Mutating a nanobody against a C-methyltransferase domain-containing protein

The target is a C-methyltransferase domain-containing protein, or possibly one domain of it.

Target sequence: MKPSIYSTFGRNVRRAKAELSEFITDQIKNGKTVYVYGASTRGNTILQYCRLDHRLIKKATDANPEKWGLRTPGTEIPIVSKEEARRDNPDFFLVLPHHFLKEITREEEKYLESGGKFIVPLPRFQVLETN

Starting nanobody, numbered sequentially along the chain: QVQLQESGGGLVQAGGSLRLSCAASAAIVRIIGMGWYRQAPGKERAAAAAAAAGRRRAAADSVKGRFTISRDNAKNTVYLQMNSLKPEDTAVYYCAAGDDSPPGSSYWGQGTQVTVSS

The two are predicted to dock like this:
Amino acid sequence: MKPSIYSTFGRNVRRAKAELSEFITDQIKNGKTVYVYGASTRGNTILQYCRLDHRLIKKATDANPEKWGLRTPGTEIPIVSKEEARRDNPDFFLVLPHHFLKEITREEEKYLESGGKFIVPLPRFQVLETN
Amino acid sequence: QVQLQESGGGLVQAGGSLRLSCAASAAIVRIIGMGWYRQAPGKERAAAAAAAAGRRRAAADSVKGRFTISRDNAKNTVYLQMNSLKPEDTAVYYCAAGDDSPPGSSYWGQGTQVTVSS
């Protein structure tokens, strides 16, 4: 039996859940807003596992217009255009497609320069901002 | 840079019909979705109808049965057929398109005004 790889994965996932959930809940209590960035199938697994639903996160962005007006599966977050989300100017974007963080940072340069911040849950929880 | 161009808007009497067209520029490499959206004065932008590849999304109850979307994939063009128009359909109608390149990009047209007189 090789339990070390499975127990390491389980601990990392549990740590990410705790850190992410605690941070977002605290920010919401302090009147901050958090929107999901990237309502893809892979990102929805993170939302479901962390129980991050419409009660905490009011909108999720996606580039595909055919998703706008739908809701994230299991978490019921309304899906909107990137343009709508930018106009709302949330305090944070929760960046679920972390593999594309460089591209997302470039695309959202104005949001970051205006004081917006990214929450990046994986591979390690971090909060990114300009400067 | 992808550009979307709407056409076919205008003034029409209640009960009339209009057909809107939206052509995407040839620069789009991967268009995965196109649809029509409208914004009435003082209101949020809402779906008038949307297209998925070979599948219709549920339209808002106020336009169900009256608006039909069709798509010519070879031309990257989407059409919105609007029948039995009502004054509450008065709005700026926007075409939107997305590509599925990670992280994905969305594009909007500049809009076309539809005005339905009573």
């Amino acid at each position: 039996m090789k339990p070390s790889i499975y127990s390491t994965f389980g601990r990392n996932v549990r740590r990410a859940k705790a850190e992410l959930s605690e941070f977002i809940t605290d920010q919401i209590k302090n009147g901050k807003t958090v929107y999901v960035y990237g309502a893809s199938t892979r990102g929805n697994t993170i939302l479901q596992y962390c129980r991050l639903d419409h009660r905490l996160i009011k909108k999720a962005t996606d580039a595909n217009p055919e998703k706008w007006g739908l809701r994230t599966p299991g978490t019921e977050i309304p899906i909107v255009s990137k343009e709508e989300a930018r106009r709302d100017n949330p305090d944070f974007f929760l960046v679920l497609p972390h593999h594309f963080l460089k591209e997302i940072t470039r695309e959202e340069e104005k949001y970051l320069e205006s004081g917006g911040k990214f929450i990046v849950p994986l591979p390690r929880f971090q909060v990114l901002e300009t400067n | 840079q992808v550009q979307l161009q709407e056409s076919g808007g205008g003034l029409v009497q209640a009960g009339g019909s209009l057909r809107l067209s939206c052509a995407a520029s040839a620069a789009i490499v991967r268009i995965i979705g196109m649809g029509w959206y409208r914004q009435a004065p003082g209101k949020e932008r809402a779906a008038a109808a949307a297209a998925a590849a070979g599948r219709r999304r549920a339209a808002a109850d106020s336009v169900k049965g009256r608006f039909t979307i069709s798509r010519d994939n070879a031309k990257n063009t989407v059409y919105l057929q609007m029948n039995s128009l009502k004054p509450e359909d008065t709005a700026v109608y926007y075409c939107a398109a997305g590509d599925d390149s990670p992280p994905g990009s969305s594009y909007w047209g500049q809009g076309t005004q539809v005005t339905v007189s009573s």

All structures and effects described here are predicted, and none rests on measurement.

Carrying I32S+A51N, the binder is predicted to attach to the target less firmly than its parent, the best design so far and here the starting nanobody. In the parent, I32 of CDR1 packs against target N64, while A51 of CDR2 only grazes target E66. The mutant cannot be placed reliably on the target. Serine may be too small to replace the isoleucine contact, but either mutation could be responsible, and neither is kept.

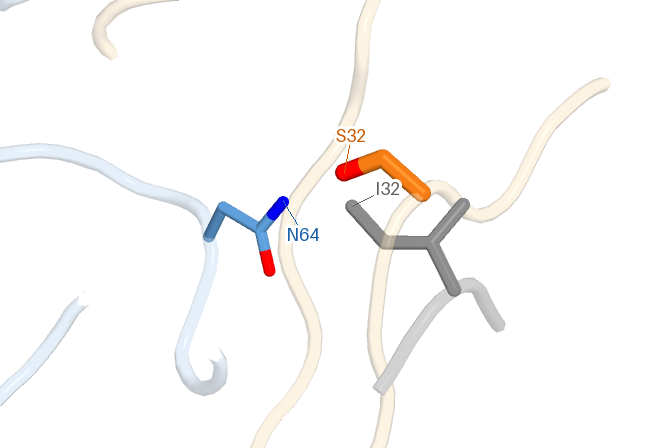
I32S near target N64, with the old side chain in gray, the new one in orange and the target in blue. These views use one predicted model apiece and draw its polar contacts as dashes; the discussion ignores those that don't recur across predictions.

The sequence containing S106D is expected to bind more loosely. S106, in CDR3, hydrogen-bonds to the backbone of target A63 and rests against target W68. With aspartate there, no dependable binding mode emerges. A carboxylate cannot donate a hydrogen bond as a hydroxyl can, and its charge may be costly beside an aromatic ring. Serine stays.

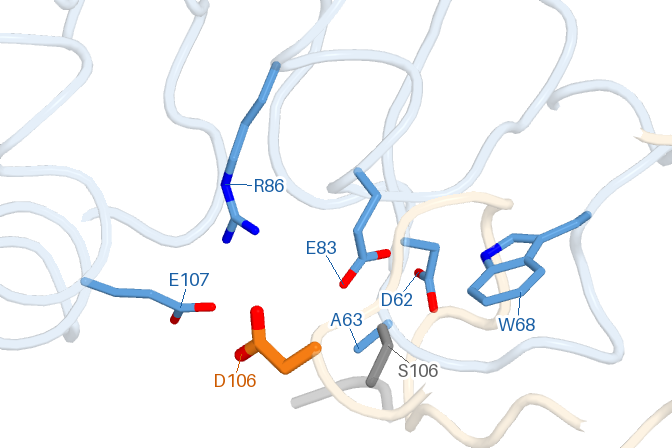
S106D overlaid on the parent's pose, among target residues including A63, W68 and E83.

Introducing R55L+S105T increases the predicted affinity. Position 55 in CDR2 makes no lasting contact as arginine or leucine. S105 in CDR3 brushes target A63 and K82, and T105 brushes only A63. Elsewhere, the backbones of binder I32 and M34 gain hydrogen bonds to target N64 and E66, respectively, while binder R57 loses its bond to the backbone of target W68. The benefit may therefore be indirect, through a slight reseating of the binder. This mutant becomes the parent.

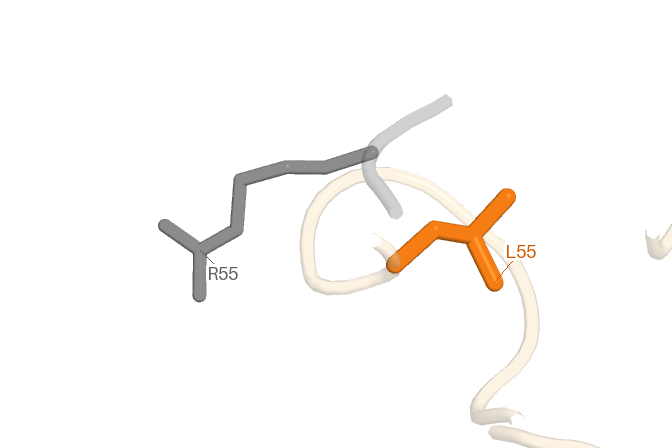
R55L, with the previous binder overlaid on the new pose and no target residue near enough to draw.

With P102S+S106R, the binder is predicted to attach far less firmly. Both positions lie in CDR3, where P102 packs against target F100 and S106 engages target A63 and W68. The mutant's position on the target is uncertain. Serine gives up proline's rigidity and nonpolar ring, and arginine puts a long, charged chain in place of a short one. Either could do the damage, and the parent is retained.

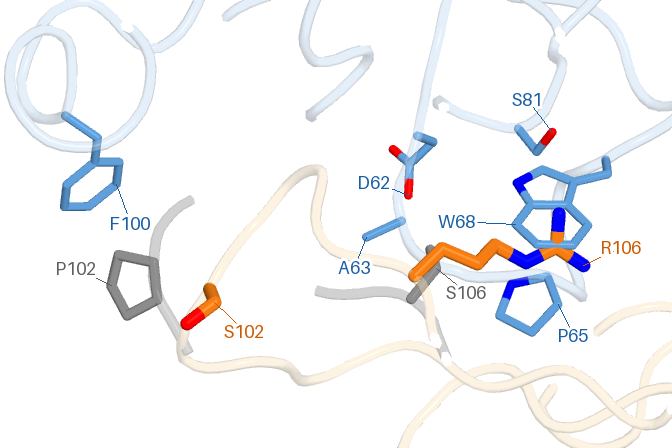
P102S+S106R overlaid on the parent's pose, with target residues including A63, W68 and F100.

The sequence containing R57N+A97S+S106Y is also expected to bind much more loosely. In the parent, R57 of CDR2 lies against target L70, A97 of CDR3 skims target A63 and P65, and S106 holds its usual contacts. The mutant yields no trustworthy complex. Tyrosine retains a hydroxyl, but carries it at the far end of a ring, probably out of position for the bond to A63. The other mutations may contribute, and all three are discarded.

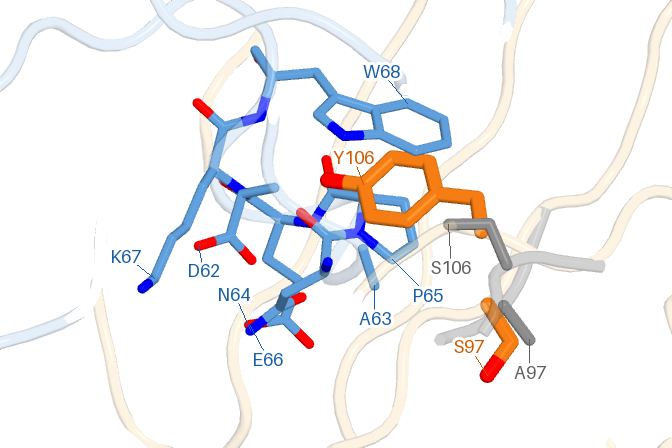
S106Y and A97S overlaid on the parent's pose, beside target residues D62 to W68.

Introducing G35A raises the computed affinity. G35, in CDR1, scarcely reaches target P65, whereas alanine packs against it. Because this is the only mutation, the gain can be assigned to it. The added methyl group probably fills a small gap beside the nonpolar proline ring without burying any polar atom. A35 is carried forward.

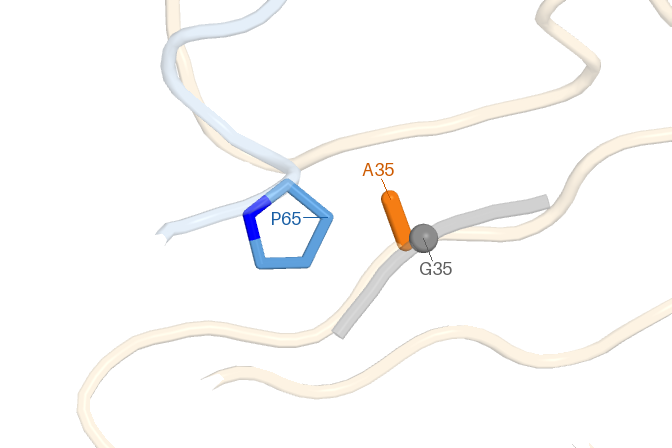
G35A beside target P65.

Carrying I28K+G54E+P103I, the binder is predicted to attach more firmly. Position 28 in CDR1 has no persistent contact before or after, and position 54 in CDR2 loses only a glancing touch with target L70. In CDR3, P103 packs against target I104. Isoleucine keeps that contact, adds packing against target F100, and hydrogen-bonds through its backbone to target K82. A larger hydrophobic side chain plausibly suits this patch, and replacing proline also frees a backbone NH. P103I is the likeliest source of the gain, although it is not tested alone. All three mutations enter the parent.

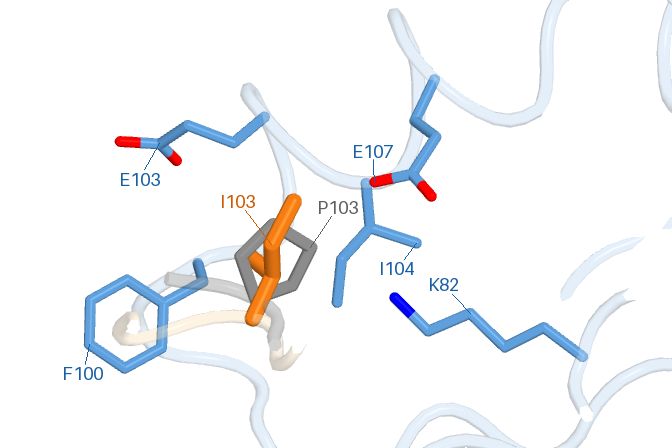
P103I among target K82, F100, E103, I104 and E107.

The sequence containing A96N+S106P is expected to bind far more loosely. A96, in CDR3, normally packs against target P65 and W68, and S106 touches the same tryptophan while bonding to target A63. No convincing pose is found for the mutant. Asparagine would bring a larger, polar group against nonpolar rings, while proline removes the hydroxyl and constrains the backbone. Their effects cannot be separated, and the pair is dropped.

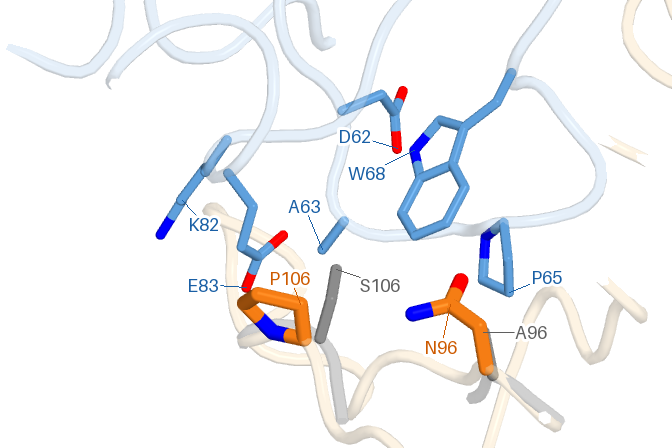
A96N+S106P overlaid on the parent's pose, near target residues including A63, P65 and W68.

Introducing G98A leaves the predicted affinity about the same. G98, in CDR3, makes only faint contact with target A63 and P65, and alanine instead packs against target N64. The methyl group seems to fit, but a new contact does not necessarily bring a net gain. The parent keeps its glycine.

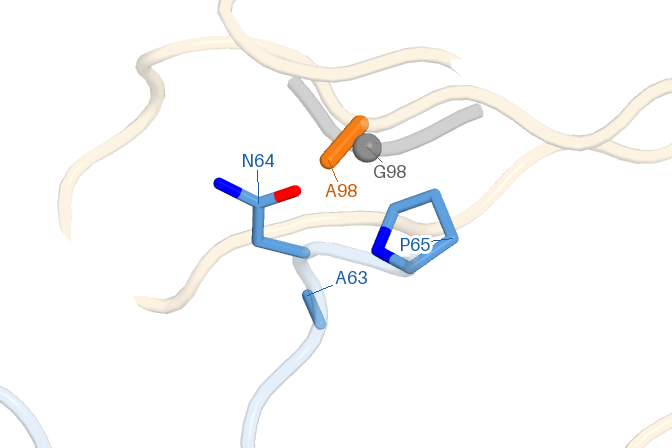
G98A beside target A63, N64 and P65.

Carrying A53L, the binder is predicted to attach with roughly equal firmness. Neither alanine nor leucine at this CDR2 position stays in contact with the target, so the extra hydrophobic surface presumably has nothing to bury itself against. The mutation is not adopted.

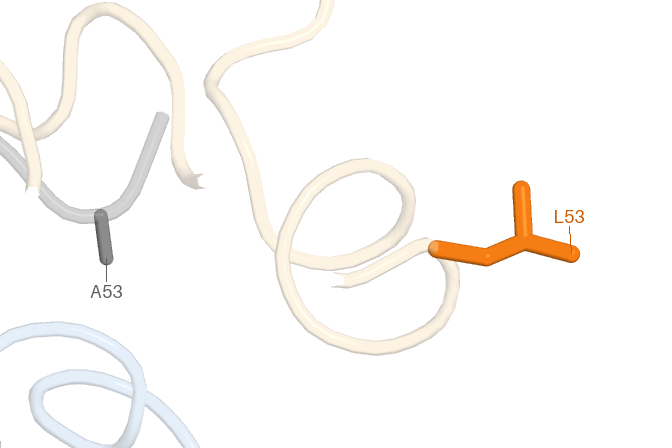
A53L, with the previous binder overlaid on the new pose and no target residue near enough to draw.

The sequence containing G33S+I103S is expected to bind much more loosely. G33 of CDR1 lightly touches target N64, P65 and E66, whereas serine hydrogen-bonds to N64 and packs against E66. At binder position 103, serine preserves the backbone bond to target K82 and the contact with target I104, and adds a hydrogen bond to target E107, but it no longer packs against target F100. The new polar contacts may fail to repay the lost hydrophobic packing, or S33 may strain CDR1. The parent stands.

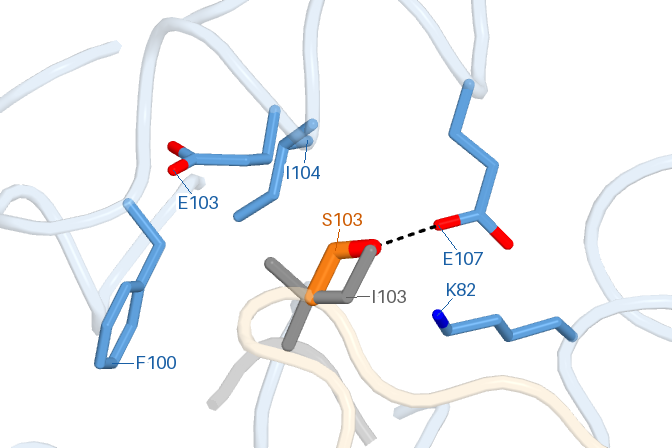
I103S among target K82, F100, E103, I104 and E107.

Introducing I103Q+G104S sharply decreases the predicted affinity. Both CDR3 positions still hydrogen-bond to target K82 through their backbones, but glutamine loses the packing that isoleucine makes against target F100 and I104. Those backbone bonds are evidently not enough, which suggests that the hydrophobic contact matters. Serine may also restrict a loop shape that glycine adopts easily. Neither mutation is kept.

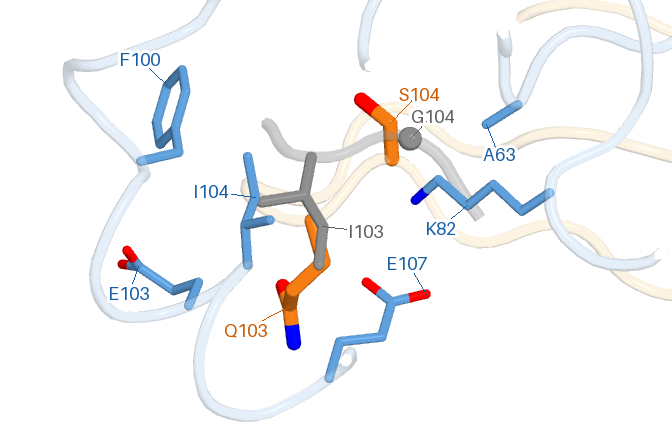
I103Q+G104S with target residues including K82, F100 and I104.

With S106R alone, the binder is predicted to attach far less firmly. Where serine bonds to target A63 and packs against target W68, arginine leaves the whole binding mode in doubt. This mutation is thus damaging without P102S, and could account for the earlier result with that pair. Since both aspartate and arginine fare poorly, the site probably calls for something small and uncharged. S106 remains.

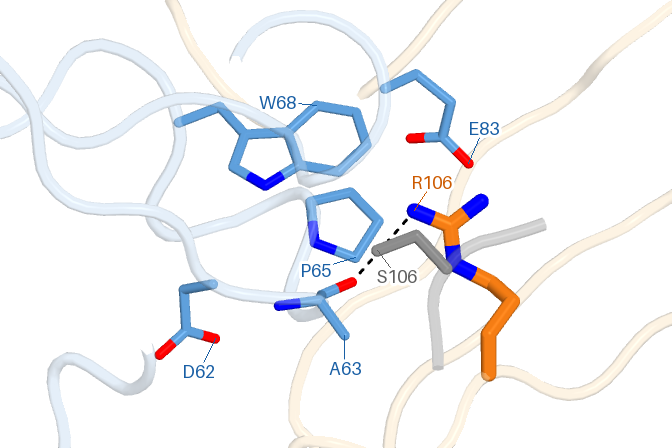
S106R with target D62, A63, P65, W68 and E83.

The sequence containing G33S+A96G is expected to bind far more loosely. In the parent, G33 lies lightly against target N64, P65 and E66, and A96 packs against target P65 and W68. The mutant has no well-defined place on the target. Glycine removes the methyl group of A96, so the poor results with both glycine and asparagine would fit a space sized for alanine. However, G33S also appears in another much weaker mutant and may be at fault. Both mutations are set aside.

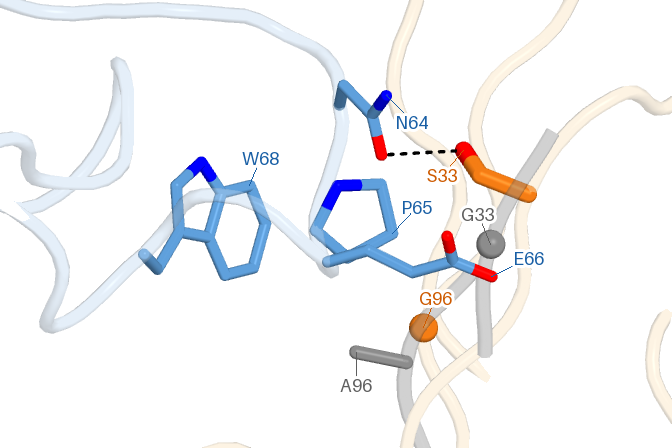
G33S+A96G near target N64, P65, E66 and W68.

Introducing A58P+S106T increases the computed affinity. Position 58 in CDR2 makes no regular contact as either residue. T106 preserves serine's hydrogen bond to the backbone of target A63 and its packing against target W68, probably because threonine keeps the hydroxyl close to the main chain. Elsewhere, binder A49 gains packing against target W68 and V80, and binder W108 against target E83, while binder Y37 loses its bond to the backbone of target P65 and its contact with W68. Either mutation could drive this rearrangement, and both pass into the parent.

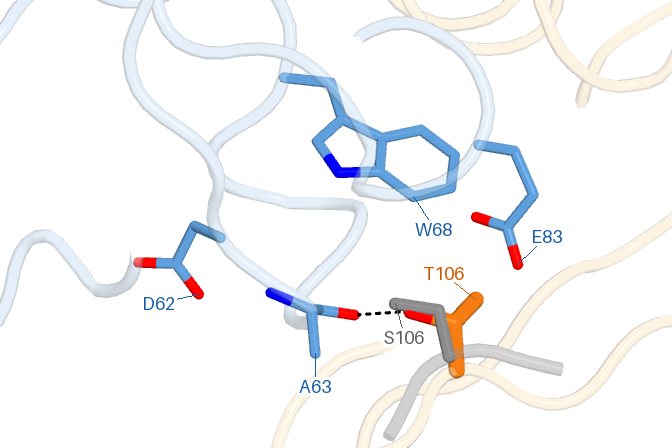
S106T with target D62, A63, W68 and E83.

Carrying I103Y+G104T, the binder is predicted to attach much less firmly. In this parent, I103 packs against target F100, E103, I104 and E107, and its backbone bonds to target K82. Tyrosine retains only the contact with E103, although T104 keeps its own backbone bond to K82. Binder Y37 returns to target P65 and W68, while binder A49 leaves target V80 and binder A96 leaves W68. A bulky ring, a branched residue in place of glycine, or both may push the loop out of place. The parent is unchanged.

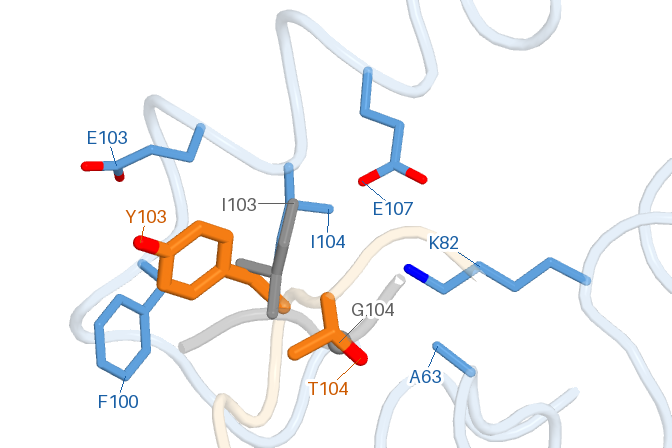
I103Y+G104T with target residues including K82, F100, E103 and I104.

The best design overall carries I28K+G35A+G54E+R55L+A58P+P103I+S105T+S106T. It is predicted to bind far more tightly than the starting nanobody, and its interface is modelled with confidence.

Final sequence: QVQLQESGGGLVQAGGSLRLSCAASAAKVRIIGMAWYRQAPGKERAAAAAAAAELRRPAADSVKGRFTISRDNAKNTVYLQMNSLKPEDTAVYYCAAGDDSPIGTTYWGQGTQVTVSS

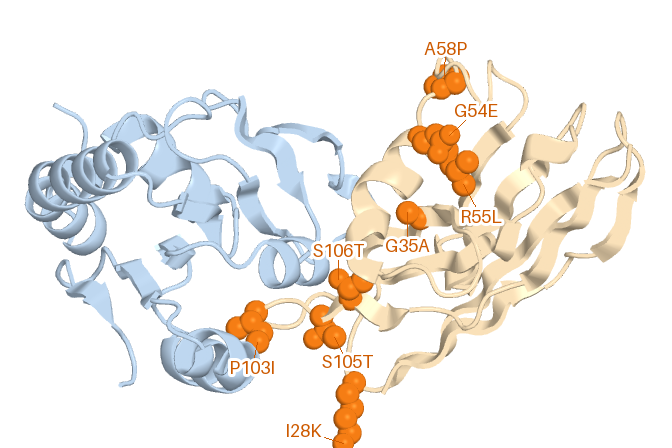
The whole final complex, with the target in pale blue, the binder in pale orange and side chains that differ from the start as orange spheres.

The predictions favor a binder that fits closely against the target segment from A63 to W68. Small nonpolar side chains suit the surface of target P65 and W68, as supplied by binder A35, A49 and A96, with binder W108 also packing on W68. Binder position 106 appears to need a short side chain with a hydroxyl, serine or threonine, to bond to the backbone of target A63. Binder I32 covers target N64, and the backbone of binder M34 bonds to target E66.

At the patch around target F100 and I104, the predictions favor nonpolar packing from binder P102 and a branched aliphatic residue such as I103, with the backbones of I103 and G104 bonding to target K82. The final model also has salt bridges from binder E44 to target R87 and from binder R71 to target E66, and hydrogen bonds from binder R56 to the backbone of target W68 and from W108 to target E83, although no mutant tests these residues.

The clearest thing to avoid is charge at binder position 106. Tyrosine or proline there, polar or aromatic residues at 103, serine at 33, and replacements for A96 or G104 are also disfavored, though the evidence comes only from combined mutations. Adding nonpolar bulk is expected to help where it fills a gap, as at position 35, and to do little where it meets no target surface, as at position 53.